Notebook on a 92-residue minibinder for an IPExxxVDY family protein

The target is an IPExxxVDY family protein from Bacteroidia; the sequence used may be one domain of it.

Target sequence: MPKRSFRPDPLDYTDVAFFSIVGQMPDYKMAHKLNRAMGMKFRKVSDLPVYTKDSPVICSLYYFYDEIFRIKYFIIKNKNESGILAPGIKNVDYFLLAEDFTNHLHPSEFLQKIRSISGILAVLKVDVNILKEGKYILEDLELHRIEPMPQ

Starting binder, the first baseline: DDREERREIKEIVREAFRRSVERFFRRRYRDDEDEQERRRDRFEIDDDGIDKLADRLIHILKRHHIYDRDEKEALVEAYVRNAVDRWLRLFF

Computed backbone of the complex, before any changes:
């Protein structure tokens, strides 16, 4: 009988859509606006430590699992009390990440919906290979325990 | 040259993979050991998969400043478990 071989995610993270959001507001308000505009149920989870140097940047983290399309969504705050996650792009307030292994997300339609949200000045798809911290975020997110994943 | 560390991490990855697959099916078929064994035997990792995980994990361990053997094993086990869970959920 044929067996299935494990294929770890590629280093280029092709199944992950990564967006930067310019919109100055508290994290709970960003999550609320996305929930209402996108029909999502983001909830706050344990803060995400991201190791970029000797000490981690402790980032506010929101999580939503879309059970219909099997897409994991994360909102990650760029500017936190412990520091700025991606200091090279200080104007960015939040990252929005979608782990879509079933290819149901259409990035252009997704971006258009987000751009229509009041208080969001800009949203751009980010190439994780260009953003130095992008790979660190994805790696440390993989280590992050969101159990129980539904509360 | 970190050849010895790489070999060490590869062995930890291989064992972590085996345990992760076993854990996944034990949780889903708790009282059916025959189904667990039948499912478990269908899912494997080859040397290329081991190499890719090991390279990624060595990078992560260095970035997190983890040098203790027990801490290395804990991180590797957590990472591999999450990756295997994500992979197996594509089929179940």
């Amino acid at each position: 009988m044929p067996k299935r071989s494990f294929r770890p995610d590629p280093l280029d993270y092709t199944d992950v859509a990564f967006f930067s959001i310019v919109g100055q507001m508290p994290d709970y308000k960003m999550a609320h606006k996305l929930n209402r505009a996108m029909g999502m149920k983001f909830r706050k989870v344990s803060d995400l430590p991201v190791y970029t140097k000797d000490s981690p940047v402790i980032c506010s983290l929101y999580y939503f699992y879309d059970e219909i399309f099997r897409i994991k969504y994360f909102i990650i705050k760029n500017k936190n009390e412990s520091g700025i996650l991606a200091p090279g792009i200080k104007n960015v307030d939040y990252f929005l990440l979608a782990e879509d292994f079933t290819n149901h997300l259409h990035p252009s339609e997704f971006l258009q919906k987000i751009r229509s949200i009041s208080g969001i000045l800009a949203v751009l798809k980010v190439d994780v290979n260009i953003l130095k911290e992008g790979k660190y975020i994805l790696e440390d997110l993989e280590l992050h325990r969101i159990e129980p994943m539904p509360q | 040259d970190d050849r010895e560390e790489r070999r060490e991490i590869k062995e930890i990855v291989r064992e972590a993979f085996r345990r992760s697959v076993e854990r996944f099916f034990r949780r889903r078929y708790r009282d059916d050991e025959d189904e667990q064994e039948r499912r478990r035997d269908r899912f494997e990792i080859d040397d290329d998969g081991i190499d890719k995980l090991a390279d990624r994990l060595i990078h992560i361990l260095k970035r997190h400043h983890i040098y203790d053997r027990d801490e290395k094993e804990a991180l590797v086990e957590a990472y591999v478990r999450n990756a295997v869970d994500r992979w197996l959920r594509l089929f179940f």

All structures and outcomes here are computed, not measured, so real binding may differ from what these predictions suggest.

Trial 1 is Asp41→Met + Glu44→Tyr, at the end of helix 2 and in the loop after it. It scores level with the baseline, which stays. Residue 41 makes only slight contact with the target's Lys3 either way. Glu44 lies against Lys3 and hydrogen-bonds to Ser5; Tyr44 gives up that bond but spreads over Lys3, Arg4 and Ser5. The backbone pairing of residue 44 with the target's Arg4 and Phe6 survives, which may be why so large a swap changes little.

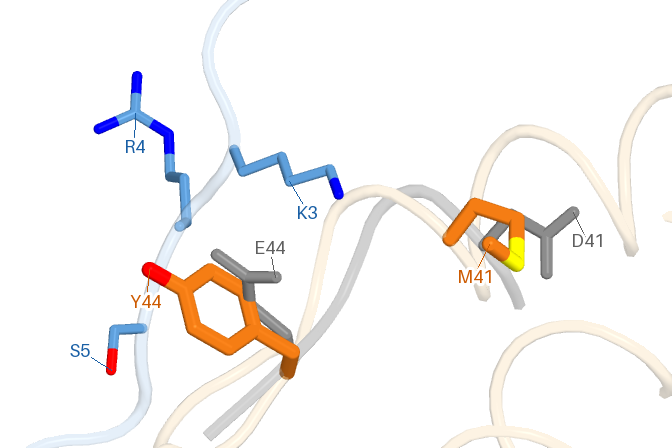
Asp41→Met + Glu44→Tyr, with old side chains gray, new ones orange, and the target's Lys3, Arg4 and Ser5 blue. Dashes in these pictures mark polar contacts in a single prediction; the text goes by what most predictions agree on, which may be fewer bonds.

Trial 2 is Arg56→Ile, in helix 3. Predicted affinity is essentially unchanged, and Arg56 stays. The arginine side chain hydrogen-bonds to the backbone of the target's Asp9; isoleucine cannot, and only grazes Pro8. In this version of the binder, that one polar contact seems to carry little weight.

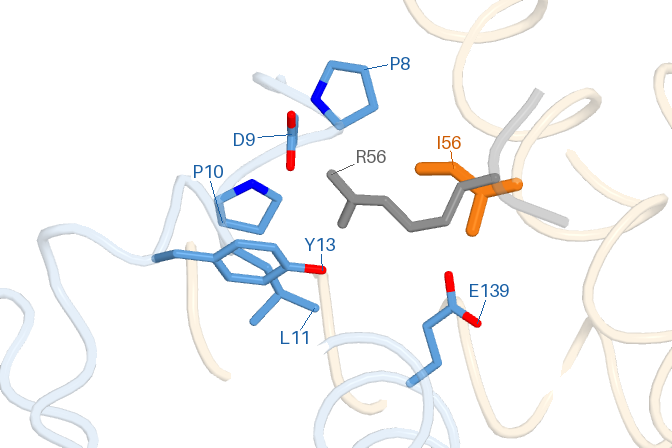
Arg56→Ile, shown with the target's Pro8, Asp9, Pro10, Leu11, Tyr13 and Glu139.

Trial 3 is Leu75→Val, in helix 4. The score does not move, and the baseline keeps Leu75. Both side chains rest against the target's Leu143. Valine is smaller but just as nonpolar, so the greasy contact probably survives the trim.

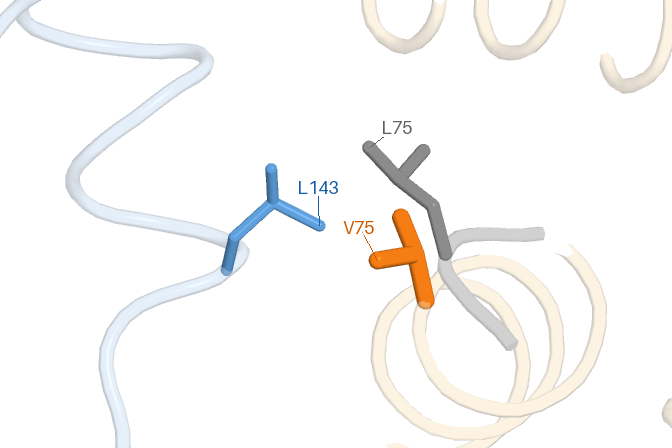
Leu75→Val, shown with the target's Leu143.

Trial 4 is Asn82→Ser + Ala83→Pro, neighbors in helix 4. It scores above the baseline, and both edits are carried forward. The local contacts do not plainly explain the gain. Asn82 loses a side-chain hydrogen bond to the backbone of the target's Glu142, and Ser82 merely brushes that residue and Lys72. Residue 83 loses its own backbone hydrogen bond to Glu142, as expected for proline, which has no backbone N–H to offer; it still packs on Phe6 and now on Glu142 too. Nearby, Val84 picks up contact with Phe6 while Leu53 loses it. The edits arrive together, so neither can claim the improvement.

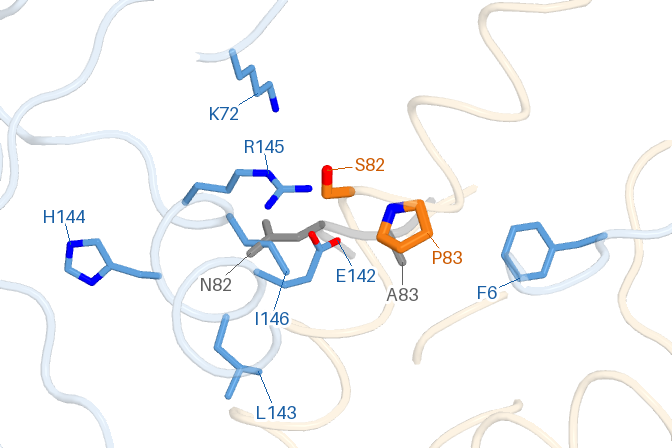
Asn82→Ser + Ala83→Pro, shown with the target's Phe6, Lys72, Glu142, Leu143, His144, Arg145 and Ile146.

Trial 5 is Arg63→Ala + Arg81→Lys, in helices 3 and 4. It scores far below the baseline, and neither edit is kept. Arg63 forms salt bridges with the target's Glu139 and Asp140, hydrogen-bonds to the backbone of Tyr51, and packs on Tyr51 and Tyr136. Arg81 has no lasting target contact. With both changed, the model no longer settles on a reliable docking, so there are no new contacts to read. Alanine has neither charge nor reach to replace Arg63, a likely source of the trouble, though this pair alone cannot prove it.

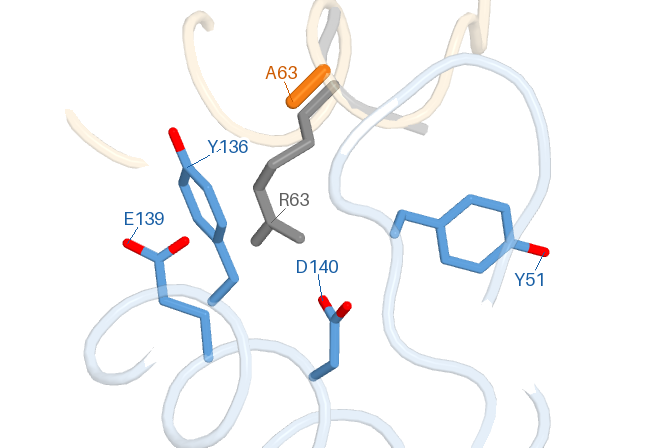
Arg63→Ala, the variant laid onto the earlier design's pose, with the target's Tyr51, Tyr136, Glu139 and Asp140.

Trial 6 is Pro83→Arg, in helix 4. Predicted affinity is higher, and Arg83 joins the baseline. Proline offers only packing on the target's Phe6 and Glu142. Arginine keeps the Phe6 contact, adds Pro10, forms a salt bridge with Glu142, and hydrogen-bonds to Tyr13 and to the backbone of Asp9 and Pro10. A long, positive side chain appears to suit this mix of acid and exposed backbone. Arg56 also shifts, trading its bond to Asp9 for a salt bridge with Glu139.

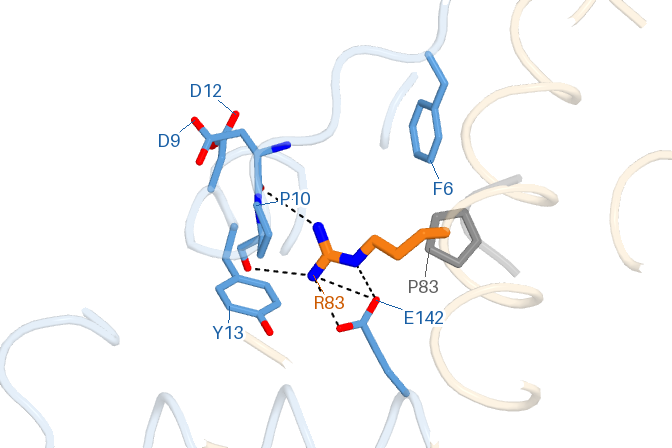
Pro83→Arg, shown with the target's Phe6, Asp9, Pro10, Asp12, Tyr13 and Glu142.

Trial 7 is Asp46→Tyr + Arg63→Trp, in the loop before helix 3 and in helix 3 itself. It scores far below the baseline, which is unchanged. Asp46 only skims the target's Ser5, whereas Arg63 holds the same acidic and aromatic group as before. The predicted docking again becomes unreliable. Tryptophan is large and aromatic but cannot pair with Glu139 and Asp140, which may matter more than its bulk; the second edit leaves that open.

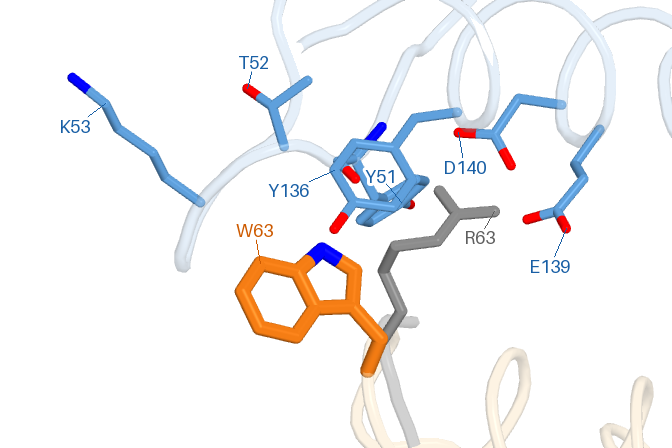
Arg63→Trp, the variant laid onto the earlier design's pose, with the target's Tyr51, Thr52, Lys53, Tyr136, Glu139 and Asp140.

Trial 8 is Glu37→Arg + Lys52→Arg, in helices 2 and 3. It comes out even with the baseline, and neither edit is adopted. Residue 37 has no lasting target contact before or after. Lys52 lightly touches the target's Pro8 and Pro10; Arg52 packs on Pro8 and hydrogen-bonds to its backbone. The extra contact brings no predicted benefit.

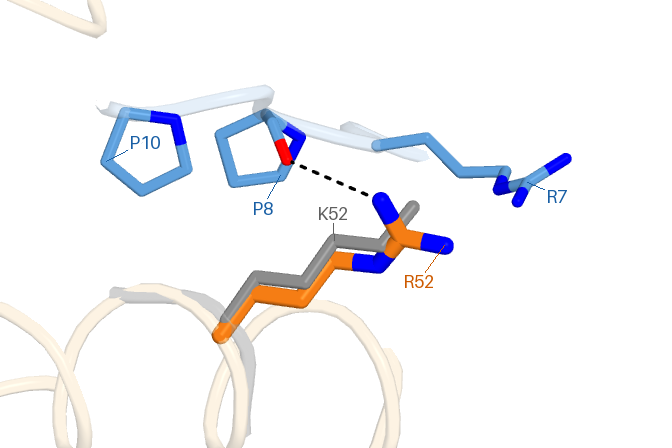
Lys52→Arg from this pair, shown with the target's Arg7, Pro8 and Pro10.

Trial 9 is Lys52→Arg alone. It too scores about the same as the baseline, and Lys52 remains. Arg52 makes the same new contacts with the target's Pro8 as in the pair. Positive charge is kept in the swap, and the added hydrogen bond seems to be worth little here.

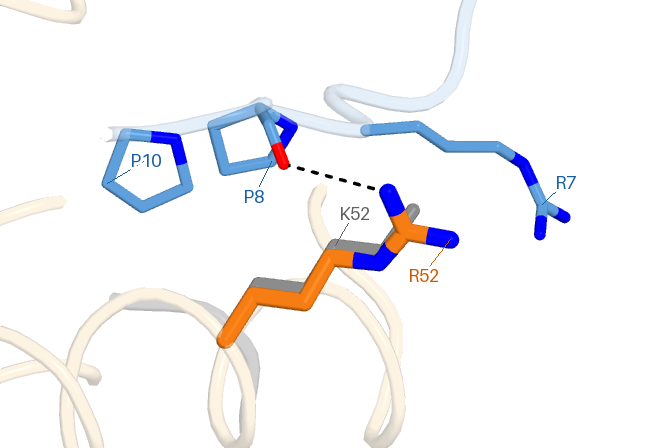
Lys52→Arg as a single edit, shown with the target's Arg7, Pro8 and Pro10.

Trial 10 is His65→Asp + Ser82→Tyr, in the loop after helix 3 and in helix 4. Predicted affinity is much lower, and the baseline stands. On paper Tyr82 looks busy: it hydrogen-bonds to the target's Glu99 and Arg145 and packs on Glu142, Arg145 and Ile146. Meanwhile Asp65 loses the faint touch His65 has on Lys53 and Asp54, and Arg83 loses its salt bridge with Glu142. The bulk of Tyr82 may disturb that neighboring contact, but the two edits cannot be separated.

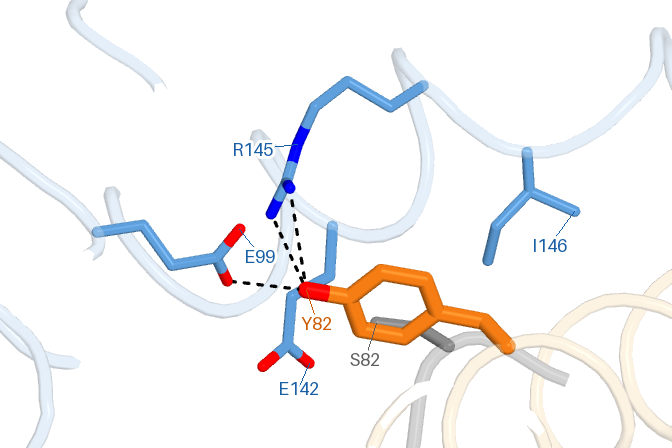
Ser82→Tyr, shown with the target's Glu99, Glu142, Arg145 and Ile146.

Trial 11 is Phe43→Asn + Arg63→Glu, in the loop after helix 2 and in helix 3. It falls far below the baseline, and both edits are dropped. Phe43 packs on the target's Arg4, while Arg63 grips Glu139 and Asp140. No dependable docking is predicted for the variant. Glu63 would set negative charge against negative charge, a plausible cause, but losing Phe43 could contribute.

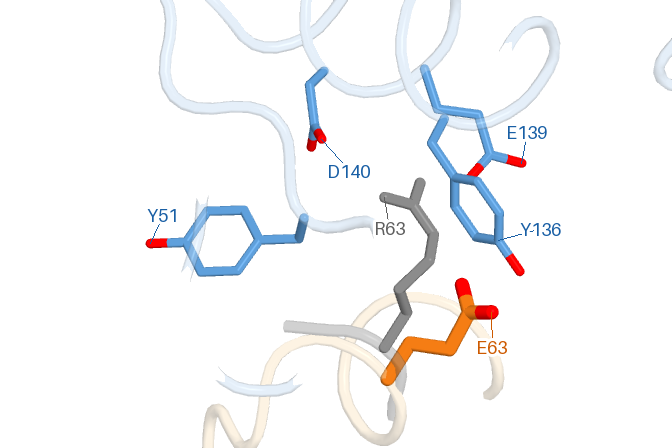
Arg63→Glu, shown with the target's Tyr51, Tyr136, Glu139 and Asp140.

Trial 12 is Glu44→His, in the loop after helix 2. The score holds steady, and Glu44 stays. Histidine keeps the packing on the target's Lys3 and Ser5 and the backbone pairing with Arg4 and Phe6. As with tyrosine earlier, the side chain seems to matter less than the backbone at this position.

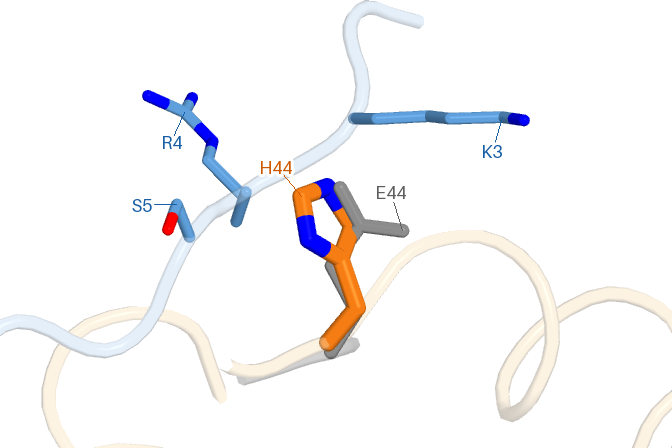
Glu44→His, shown with the target's Lys3, Arg4 and Ser5.

Trial 13 is His65→Gln, in the loop after helix 3. There is no real change in predicted affinity, and His65 remains. Histidine faintly touches the target's Lys53 and Asp54; glutamine touches only Asp54. So slight a contact probably has little to lose.

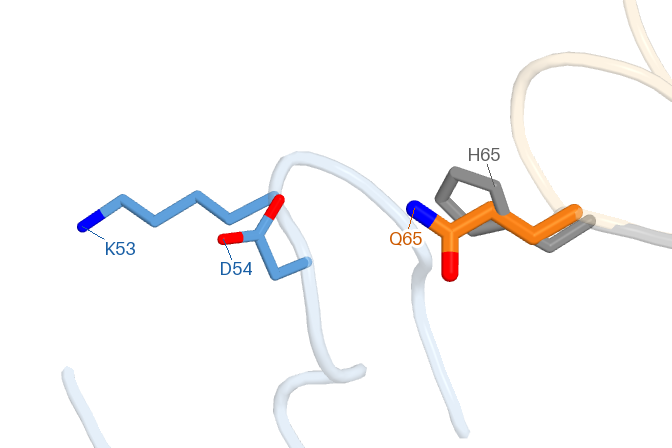
His65→Gln, shown with the target's Lys53 and Asp54.

Trial 14 is Arg56→Pro, in helix 3. It scores below the baseline, so Arg56 stays. Here arginine packs on the target's Pro10 and Leu11 and forms a salt bridge with Glu139, despite lying close to the like-charged Lys135. Proline keeps only the Leu11 contact. The lost charge pairing may explain the drop, and would fit the harmless isoleucine swap made before that pairing existed; proline's tendency to disrupt helices is another possibility.

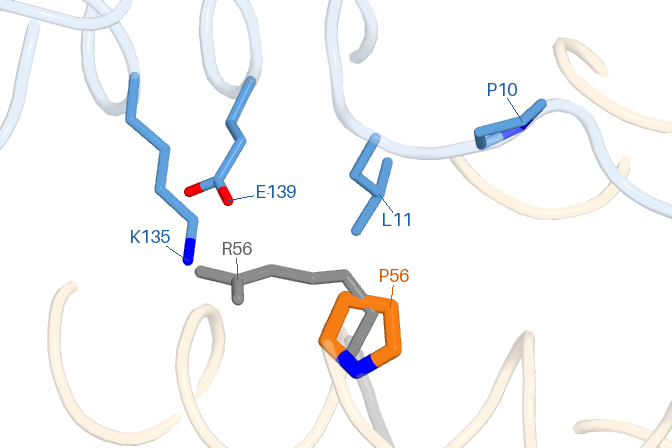
Arg56→Pro, shown with the target's Pro10, Leu11, Lys135 and Glu139.

Trial 15 is Tyr79→Phe, in helix 4. It scores above the baseline, and Phe79 is carried forward. Tyrosine packs on the target's Leu143; phenylalanine packs there and also on Pro10 and Glu142. Removing the hydroxyl leaves a less polar ring, which probably suits Leu143 and Pro10. Around it, Arg83 and Arg86 each gain a side-chain hydrogen bond to the backbone of Asp12, while Arg86 gives up salt bridges with Asp15 and Glu142.

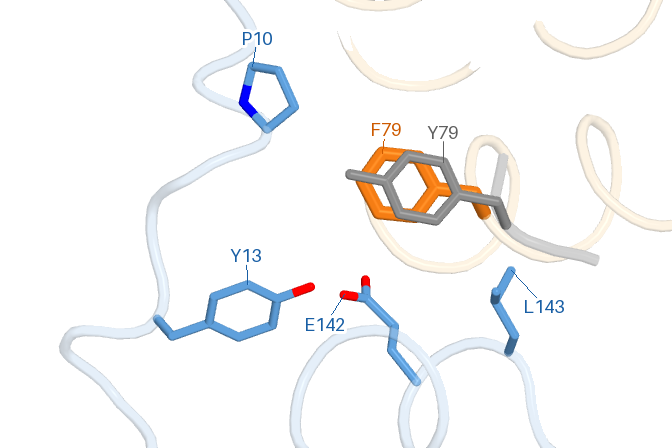
Tyr79→Phe, shown with the target's Pro10, Tyr13, Glu142 and Leu143.

Trial 16 is Arg63→Ile, in helix 3. Predicted affinity is far lower, and Arg63 is retained. Isoleucine still packs on the target's Tyr51 but loses Tyr136, the hydrogen bond to the Tyr51 backbone, and both salt bridges with Glu139 and Asp140. With no other edit present, the loss traces to this position, most likely to the missing positive charge.

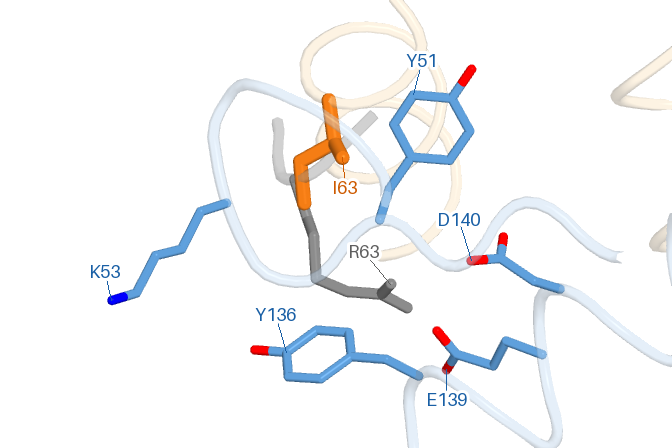
Arg63→Ile, shown with the target's Tyr51, Lys53, Tyr136, Glu139 and Asp140.

Trial 17 is Gly49→Leu, at the start of helix 3. It scores below the baseline, and Gly49 stays. Glycine just touches the target's Pro8; leucine adds only light touches on Phe6 and Arg7. Elsewhere Leu53 loses its packing on Pro8 and Arg56 its packing on Pro10. The larger side chain may crowd this stretch.

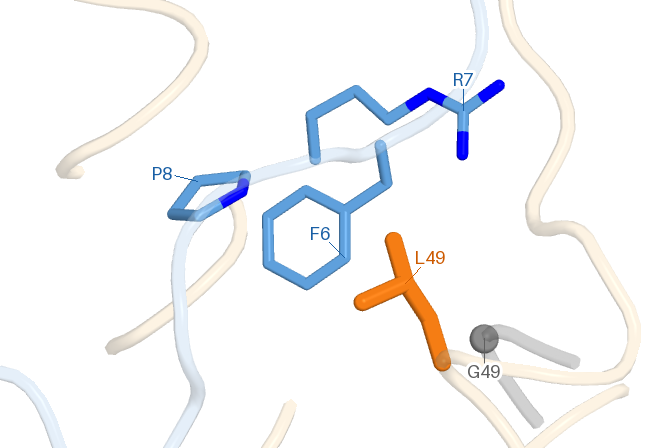
Gly49→Leu, shown with the target's Phe6, Arg7 and Pro8.

The best design is therefore the baseline set by Tyr79→Phe. It differs from the start by Tyr79→Phe, Asn82→Ser and Ala83→Arg, the last reached by way of proline, and it scores far above the start.

Final binder: DDREERREIKEIVREAFRRSVERFFRRRYRDDEDEQERRRDRFEIDDDGIDKLADRLIHILKRHHIYDRDEKEALVEAFVRSRVDRWLRLFF

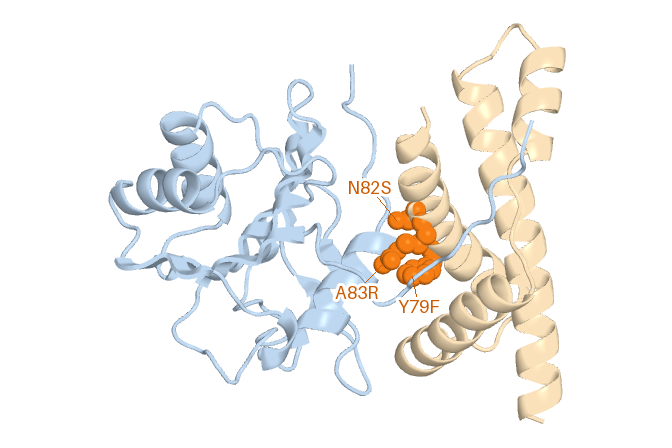
The whole final complex, with the target pale blue, the binder pale orange, and the side chains that differ from the start as orange spheres.

For this target, the predictions favor keeping arginine at binder position 63, facing the target's Glu139, Asp140 and the tyrosines beside them. Isoleucine alone is costly there, and alanine, tryptophan and glutamate all appear in failing pairs. Position 83 favors a long, positive side chain that reaches Glu142, Tyr13 and the backbone near Pro10. Position 79 favors a purely nonpolar aromatic ring against Pro10 and Leu143. Position 75 needs something nonpolar, with leucine and valine equally acceptable. Arginine at 56 becomes worth keeping once it pairs with Glu139, and proline is best avoided there. Small residues look safer at 49, and perhaps at 82, where tyrosine was tried only alongside another edit. Positions 44, 52 and 65 tolerate the single swaps tried, so they offer room for other needs. Phe17, Ile45, Leu53 and Trp87 surround the target's Phe6 and Pro8 with nonpolar surface; no trial changes them, so their importance is only inferred. More contacts do not guarantee a better prediction, as Lys52→Arg shows.